Designing a minibinder against a MarR family protein from Mobiluncus

Target, a Mobiluncus MarR family protein: MSGTSYQNRNHDPDSNAAADFAPSAKTARDTASEAAPDAARHRIVFELHRLIFSSSALINSYTSRLGLHGKDGEAVLLVWQAELEDKPLTPSNLAMSLHITRAAASYQVERLVEQGLLQRHSDPADRRRTLLGLGKNAADVGHYFTTPLSESMGELFAGRRPREVQLFTEMLGELADALQTWHQGGSR

Starting binder: SIPRMLRILYRSYKLNLRFAKGGGVSEEEVEKQKQELIKVLEYYAKDEDKDVRKLAKKLLKKTKAS

Folding the sequences together gives this model.
């Protein structure tokens, strides 16, 4: 009886099979408090779907403005983010993240390297492995994805208390980490 | 976590500083980013968590030297 709409999920099983993992051994106290976090979790998932759709449109717009095609903008963005995390990607990591074949990723990387948007370098821990970094001609990509959003976020949070913004930011980052961990664990 | 955020902000600045020599990022925007980073690091250099303070002071010194 737990019918979930199949069109709304890219990585469902997020519809909480909570009933089959019944944590109801705990009762009585703070039941309303537990219900409030459950309701907020459903609202957060709803808003994440809205953000995913809007982000896709934004990425496509920036990809086109940079003269890139298909998933090229996403590839550059992923490599940029990985470099900022000091966790550079391999072409296999990129293929997995973009949901393309390893052959398609290899071709994409070759094109983007030739265009100066990406570069290859050796993994110090295993010199036969290729790591991806930003090329010289990708210097503008961070600006296009960051500066307009950063200025808009400043306006959106005007009038908010600094602690509210800090807490939102911390929780947003924790959610992003959790989703990334689930994706990598599921893909291996 | 705050230390992870501070490292990312610093690496973003350093990456853009590197690319400013190649002309892909304007020197004016990198200088603006530098000053904003300094403000953030000065704020966290007074944080109640000593690991945050230590990292913020370390990165602040590096940022001002660059």
């Amino acid at each position: 009886m737990s019918g979930t709409s199949y069109q709304n999920r890219n990585h469902d099983p997020d519809s909480n099979a909570a009933a089959d993992f019944a944590p109801s051994a705990k009762t009585a106290r703070d039941t309303a408090s537990e219900a409030a976090p459950d309701a907020a979790r459903h609202r957060i998932v709803f808003e994440l779907h809205r953000l995913i759709f809007s982000s896709s449109a934004l990425i496509n717009s920036y990809t086109s403005r940079l003269g890139l095609h298909g998933k090229d903008g996403e590839a550059v963005l992923l490599v940029w983010q990985a470099e900022l995390e000091d966790k550079p990607l391999t072409p296999s990591n990129l293929a997995m993240s973009l949901h393309i074949t390893r052959a398609a990723a290899s071709y994409q990387v070759e094109r983007l390297v030739e265009q100066g948007l990406l570069q290859r370098h050796s993994d110090p821990a295993d010199r036969r492995r290729t790591l991806l970094g930003l090329g010289k001609n990708a210097a503008d990509v961070g600006h296009y994805f960051t500066t307009p959003l950063s200025e808009s976020m400043g306006e959106l949070f005007a009038g908010r208390r600094p602690r509210e913004v800090q807490l939102f930011t911390e929780m947003l980052g924790e959610l992003a980490d959790a989703l990334q961990t689930w994706h990598q664990g599921g893909s291996r | 976590s705050i230390p992870r955020m501070l490292r990312i902000l610093y690496r973003s600045y350093k990456l853009n500083l590197r690319f400013a020599k190649g002309g892909g990022v304007s020197e004016e925007e990198v200088e603006k980013q530098k000053q904003e980073l300094i403000k953030v690091l000065e704020y966290y250099a007074k944080d109640e968590d000593k690991d945050v303070r230590k990292l913020a002071k370390k990165l602040l010194k590096k940022t001002k030297a660059s």

All structures and binding effects described here came from computation, and none was measured.

1. The first step changed N to F at position 16, in the binder's first helix, where the asparagine had no steady contact with the target. The predicted effect was strongly negative. The altered binder could not be placed on the target with confidence, so no contact explained the loss, though a bulky ring may have been hard to fit into the starting arrangement. The starting sequence remained the working design.

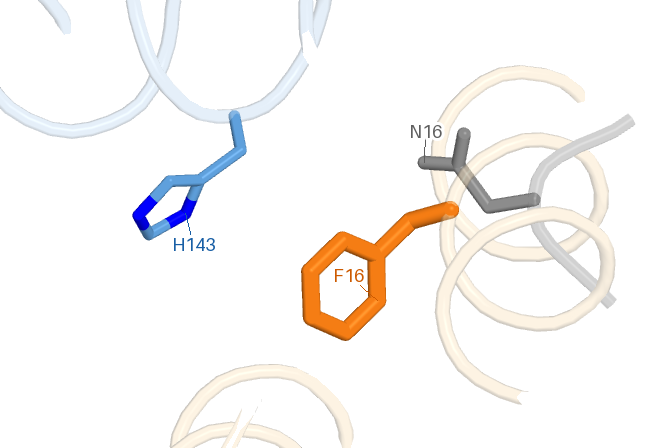
N to F at binder position 16 near target H143, with the old side chain in gray, the new one in orange and the target residue in blue. The close-ups each come from a single predicted structure, whose polar contacts are dashed; the text counts only contacts that most of the models share.

2. S to V at position 12 replaced a small first-helix residue that rested against target L84. This was expected to hurt binding, and it was dropped. No reliable bound arrangement emerged. Valine is more hydrophobic than serine, but it branches next to the backbone, a shape that helices tend to disfavor and that may have fitted poorly beside the target leucine.

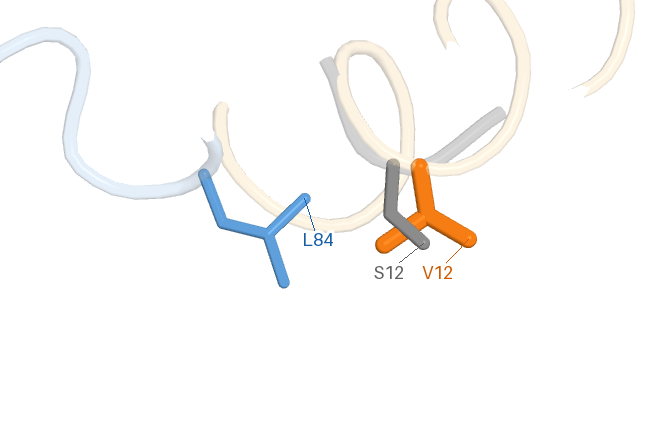
S to V at binder position 12, shown with target L84.

3. Two changes came together in the first helix, L to E at position 9 and K to R at position 14. Neither original residue touched the target consistently. Predicted binding stayed about the same, and the pair was not kept. The new side chains made no lasting contact either, which probably explained why even an added negative charge was tolerated.

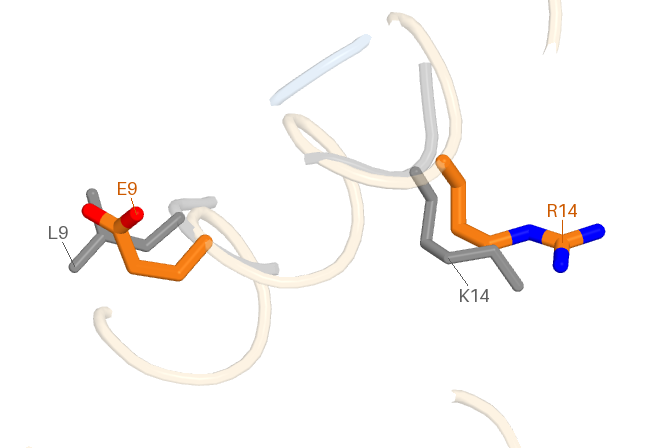
L to E at binder position 9 and K to R at position 14, with no target residue near enough to draw.

4. F to D at position 19 exchanged a first-helix ring that lay against target L134, G135, K136 and A139. The variant came out far behind in the prediction and was discarded. It had no dependable placement on the target. A short, charged aspartate probably could not cover this patch as the ring had, and burying it would have meant stripping away tightly held water.

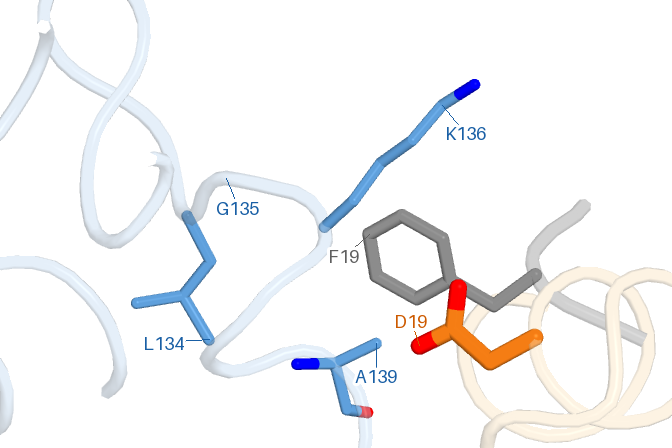
F to D at binder position 19, with target L134, G135, K136 and A139.

5. In the loop between the binder's first two helices, V to S at position 25 replaced a side chain packed against target A139. The prediction hardly moved, and valine stayed. The serine only grazed A139, and binder E29 lost its hydrogen bond to target H143, suggesting that neither contact contributed much in this arrangement.

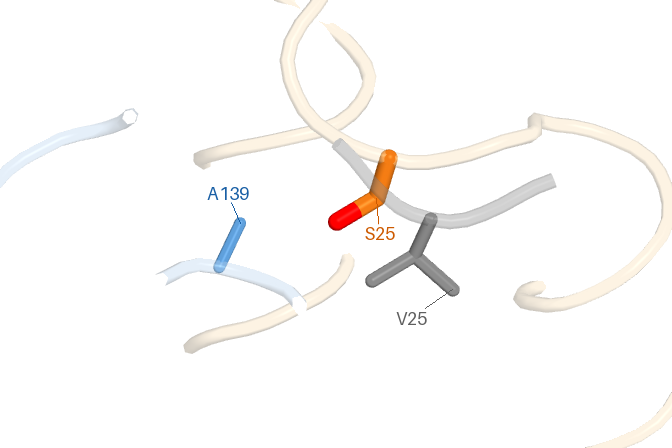
V to S at binder position 25, beside target A139.

6. E to Y at position 29, in the second helix, replaced the glutamate that was hydrogen-bonded to target H143. The predicted effect was neutral, so the working design kept E29. The tyrosine leaned against the same histidine, and this packing may have roughly repaid the missing hydrogen bond.

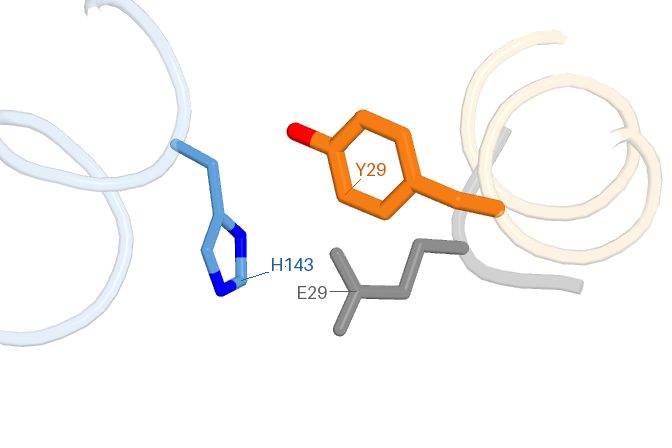
E to Y at binder position 29, beside target H143.

7. This step combined K to R at position 14 with V to I at position 25. The lysine had no regular target partner, while the valine touched target A139. The variant was predicted to bind about as well as the working design and was set aside. Binder R14 found no steady partner, I25 still met A139, and binder E29 lost its bond to target H143. A slightly larger loop residue apparently offered little here.

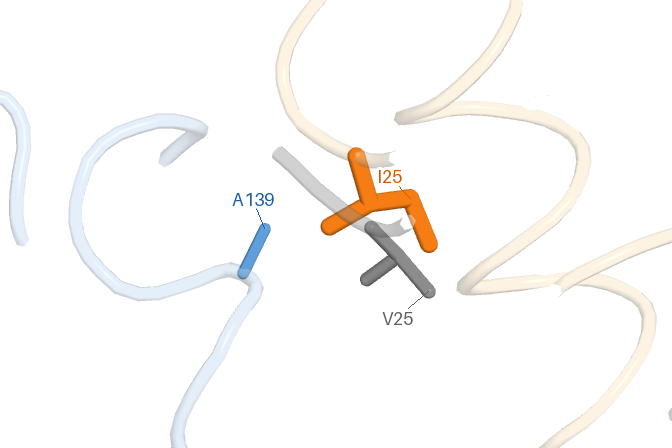
V to I at binder position 25, with target A139.

8. L to E at position 9 was paired with S to Y at position 12. The leucine had made no steady contact, and the serine had touched target L84. Together the changes were predicted to boost binding, and both entered the working design. The binder shifted, with Y12 packing against target W80, L84 and G142 and hydrogen-bonding to target T146. Binder E9 made no lasting contact. The tyrosine, with a broad ring and a polar tip, was the likelier source of the gain, although this step did not separate the two changes.

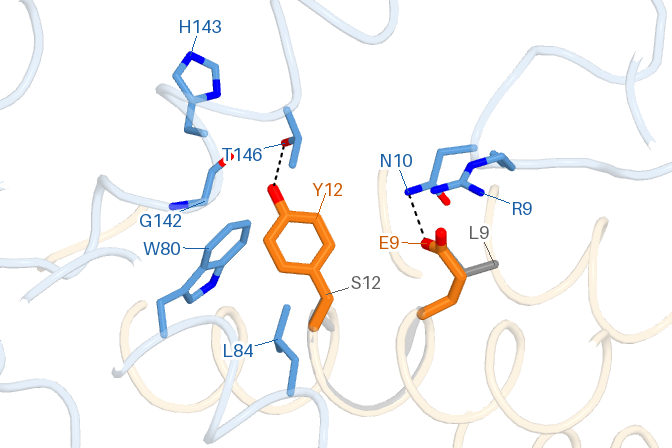
S to Y at binder position 12 and L to E at position 9, with the old binder laid onto the new pose and target residues including W80, L84, G142 and T146.

9. V to M at position 25 replaced a valine that by now only brushed target A139. The variant came out level in the prediction and was not carried forward. The binder moved, but methionine also made only glancing contact with A139, so its extra length seemed to go unused.

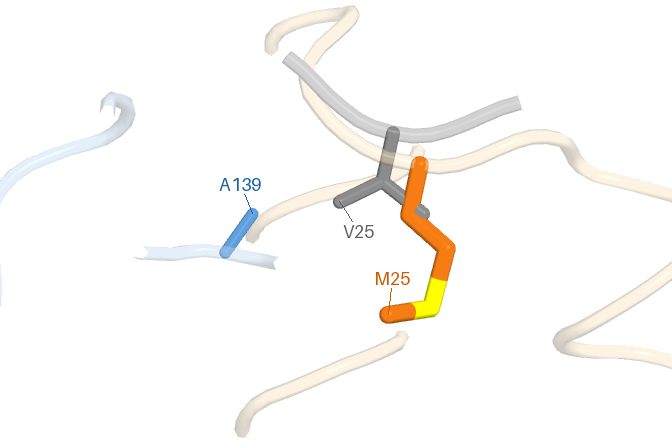
V to M at binder position 25, near target A139.

10. R to K at position 7, in the first helix, accompanied V to M at position 25. The arginine lacked a steady target contact, and the valine lay at the edge of target A139. No appreciable change in binding was predicted, and the working design stood. Binder K7 remained unengaged and M25 skimmed A139, while the binder shifted and its F19 lost touch with target G135. Neither new side chain appeared to add a useful contact.

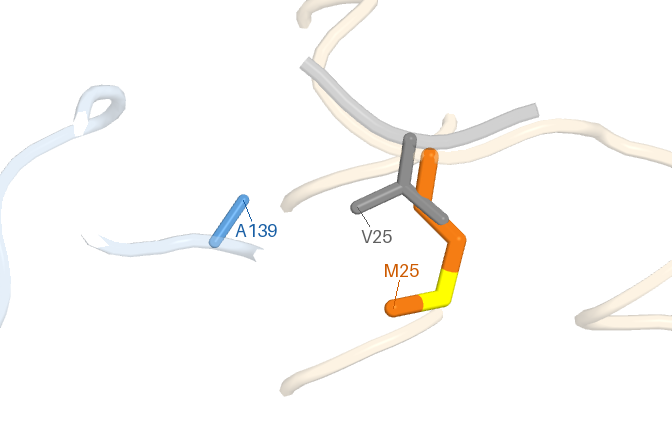
V to M at binder position 25, drawn with target A139.

11. Y to T at position 12 replaced the residue that contacted target W80, L84 and G142 and hydrogen-bonded to target T146. This change was predicted to diminish binding, so tyrosine was retained. The binder shifted, and threonine scarcely reached L84. Along with the serine and valine results, this suggested that a hydroxyl or a small nonpolar group could not substitute for tyrosine's reach and surface.

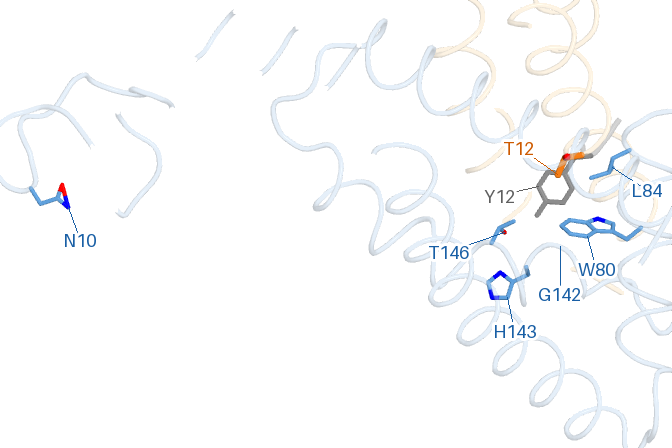
Y to T at binder position 12, with target residues including W80, L84, G142 and T146.

12. N to F at position 16 was tried on the working design carrying E9 and Y12, where the asparagine still had no steady partner. The variant was predicted to bind better, and F16 was adopted. Its ring only lightly touched target T147, but the binder settled differently. Binder I2 gained contact with target Q166, and binder L15 with target W80 and L134, while binder F19 left target L134, G135 and K136. The benefit therefore seemed largely indirect. The same change had been strongly unfavorable in step 1, so its predicted value depended on the rest of the sequence.

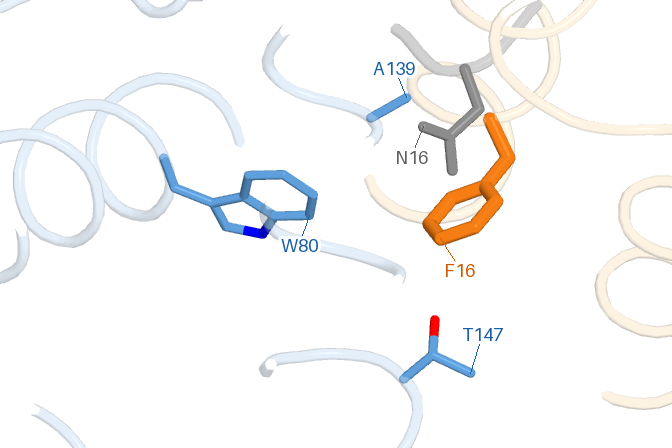
N to F at binder position 16, with target W80, A139 and T147.

13. With F16 in place, the next change was V to M at position 25, where valine still barely reached target A139. The predicted effect was positive, and M25 joined the working design. Methionine packed against target A139 and H143, and hydrogen bonds were regained from binder Y12 to target T146 and from binder E29 to H143. This change had been neutral in step 9. The repositioning in step 12 had probably brought the histidine within reach of a long, flexible side chain.

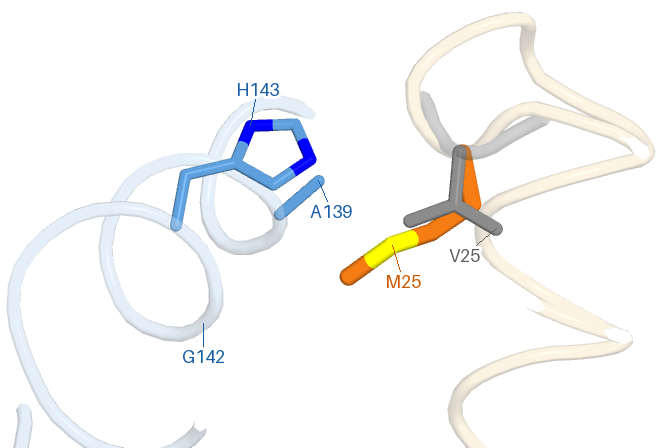
V to M at binder position 25, with target A139, G142 and H143.

14. R to K at position 11 came with M to L at position 25. The first-helix arginine had hydrogen-bonded to the backbone of target L84 and packed against L84 and D86, while the methionine lay against target A139 and H143. The pair was expected to hurt binding greatly, and neither was kept. Binder K11 touched L84 and formed a salt bridge with D86 but lacked the backbone bond, and binder L25 merely grazed H143. Binder G24 and E29 lost their hydrogen bonds to H143, although binder R4 gained a salt bridge with target D177. The new charge pairs apparently did not offset the lost bonds and packing, but the loss could not be assigned to either change alone.

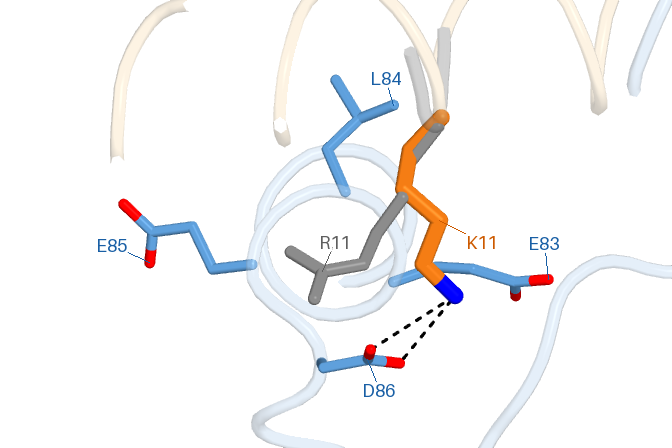
R to K at binder position 11, with target E83, L84, E85 and D86.

15. F to Y at position 19 added a hydroxyl to a ring that now sat against target W80, A138 and A139. The variant was predicted to bind far worse, so phenylalanine stayed. Tyrosine lay against target A139, D140 and H143 instead. Binder Y12 gained contact with target G142, but binder L15 came away from target W80 and L134, and the backbone of binder G24 lost its bond to H143. The hydroxyl probably did not suit the snug, nonpolar site, displacing the ring and disturbing its neighbors.

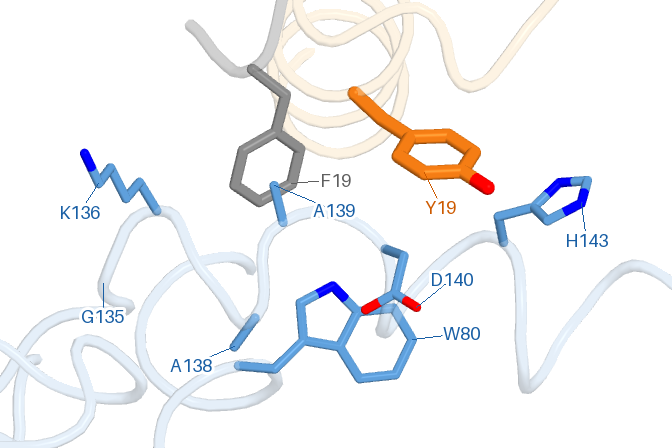
F to Y at binder position 19, with target residues including W80, A138, A139, D140 and H143.

16. L to M at position 15 replaced a first-helix leucine nestled against target W80 and L134. This variant fell far behind in the prediction and was rejected. Methionine still touched W80 but met target E83 and L84 in place of L134. Binder F19 lost contact with target W80 and A138, and binder G24 lost its backbone bond to target H143. Leucine's branched shape may have supported the neighboring contacts in a way that a similarly hydrophobic but unbranched chain could not.

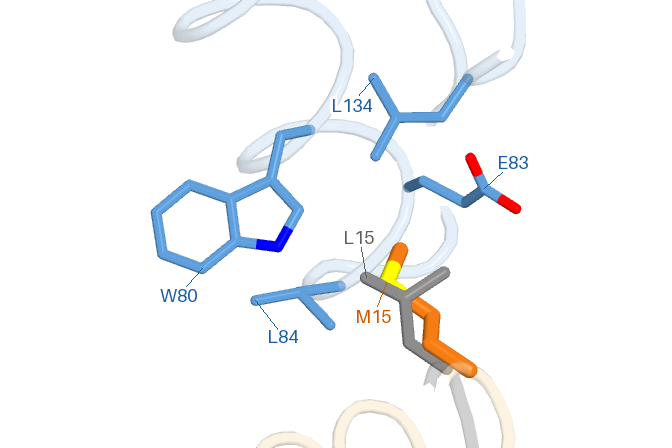
L to M at binder position 15, with target W80, E83, L84 and L134.

The best design overall was the working design from step 13, which was predicted to bind far better than the start. It carried L to E at position 9, S to Y at position 12, N to F at position 16 and V to M at position 25, and its interface was modelled with confidence.

Final binder: SIPRMLRIEYRYYKLFLRFAKGGGMSEEEVEKQKQELIKVLEYYAKDEDKDVRKLAKKLLKKTKAS

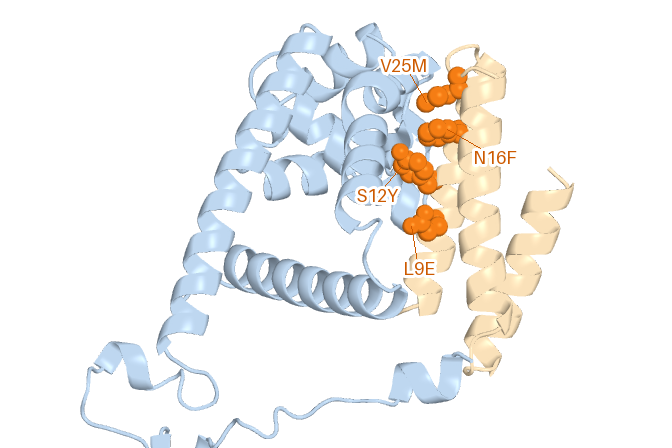
The whole final complex, with the target in pale blue, the binder in pale orange and the side chains that differ from the start as orange spheres.

For this target, the predictions favored a binder helix that presented well-fitted hydrophobic side chains to target W80, L84, L134, A138 and A139. On the binder, that meant leucine at 15, phenylalanine at 19, and a tyrosine at 12 long enough to hydrogen-bond to target T146. Phenylalanine at 16 was favored only once E9 and Y12 were present, and methionine at 25, reaching target H143, only after F16.

Polar contacts surrounded this core in the final model. Binder R11 bonded to the backbone of target L84, and binder G24 and E29 to target H143. Binder R4, R18 and K32 formed salt bridges with target E85, E83 and E151, respectively, though these three positions were never varied. Binder positions 7, 9 and 14 tolerated the changes tried.

The predictions disfavored valine or threonine at 12, a charge or an added hydroxyl at 19, methionine at 15, and lysine at 11 combined with leucine at 25. At the core, even chemically conservative changes carried large predicted costs, so matching side-chain shape appeared to matter alongside matching chemistry.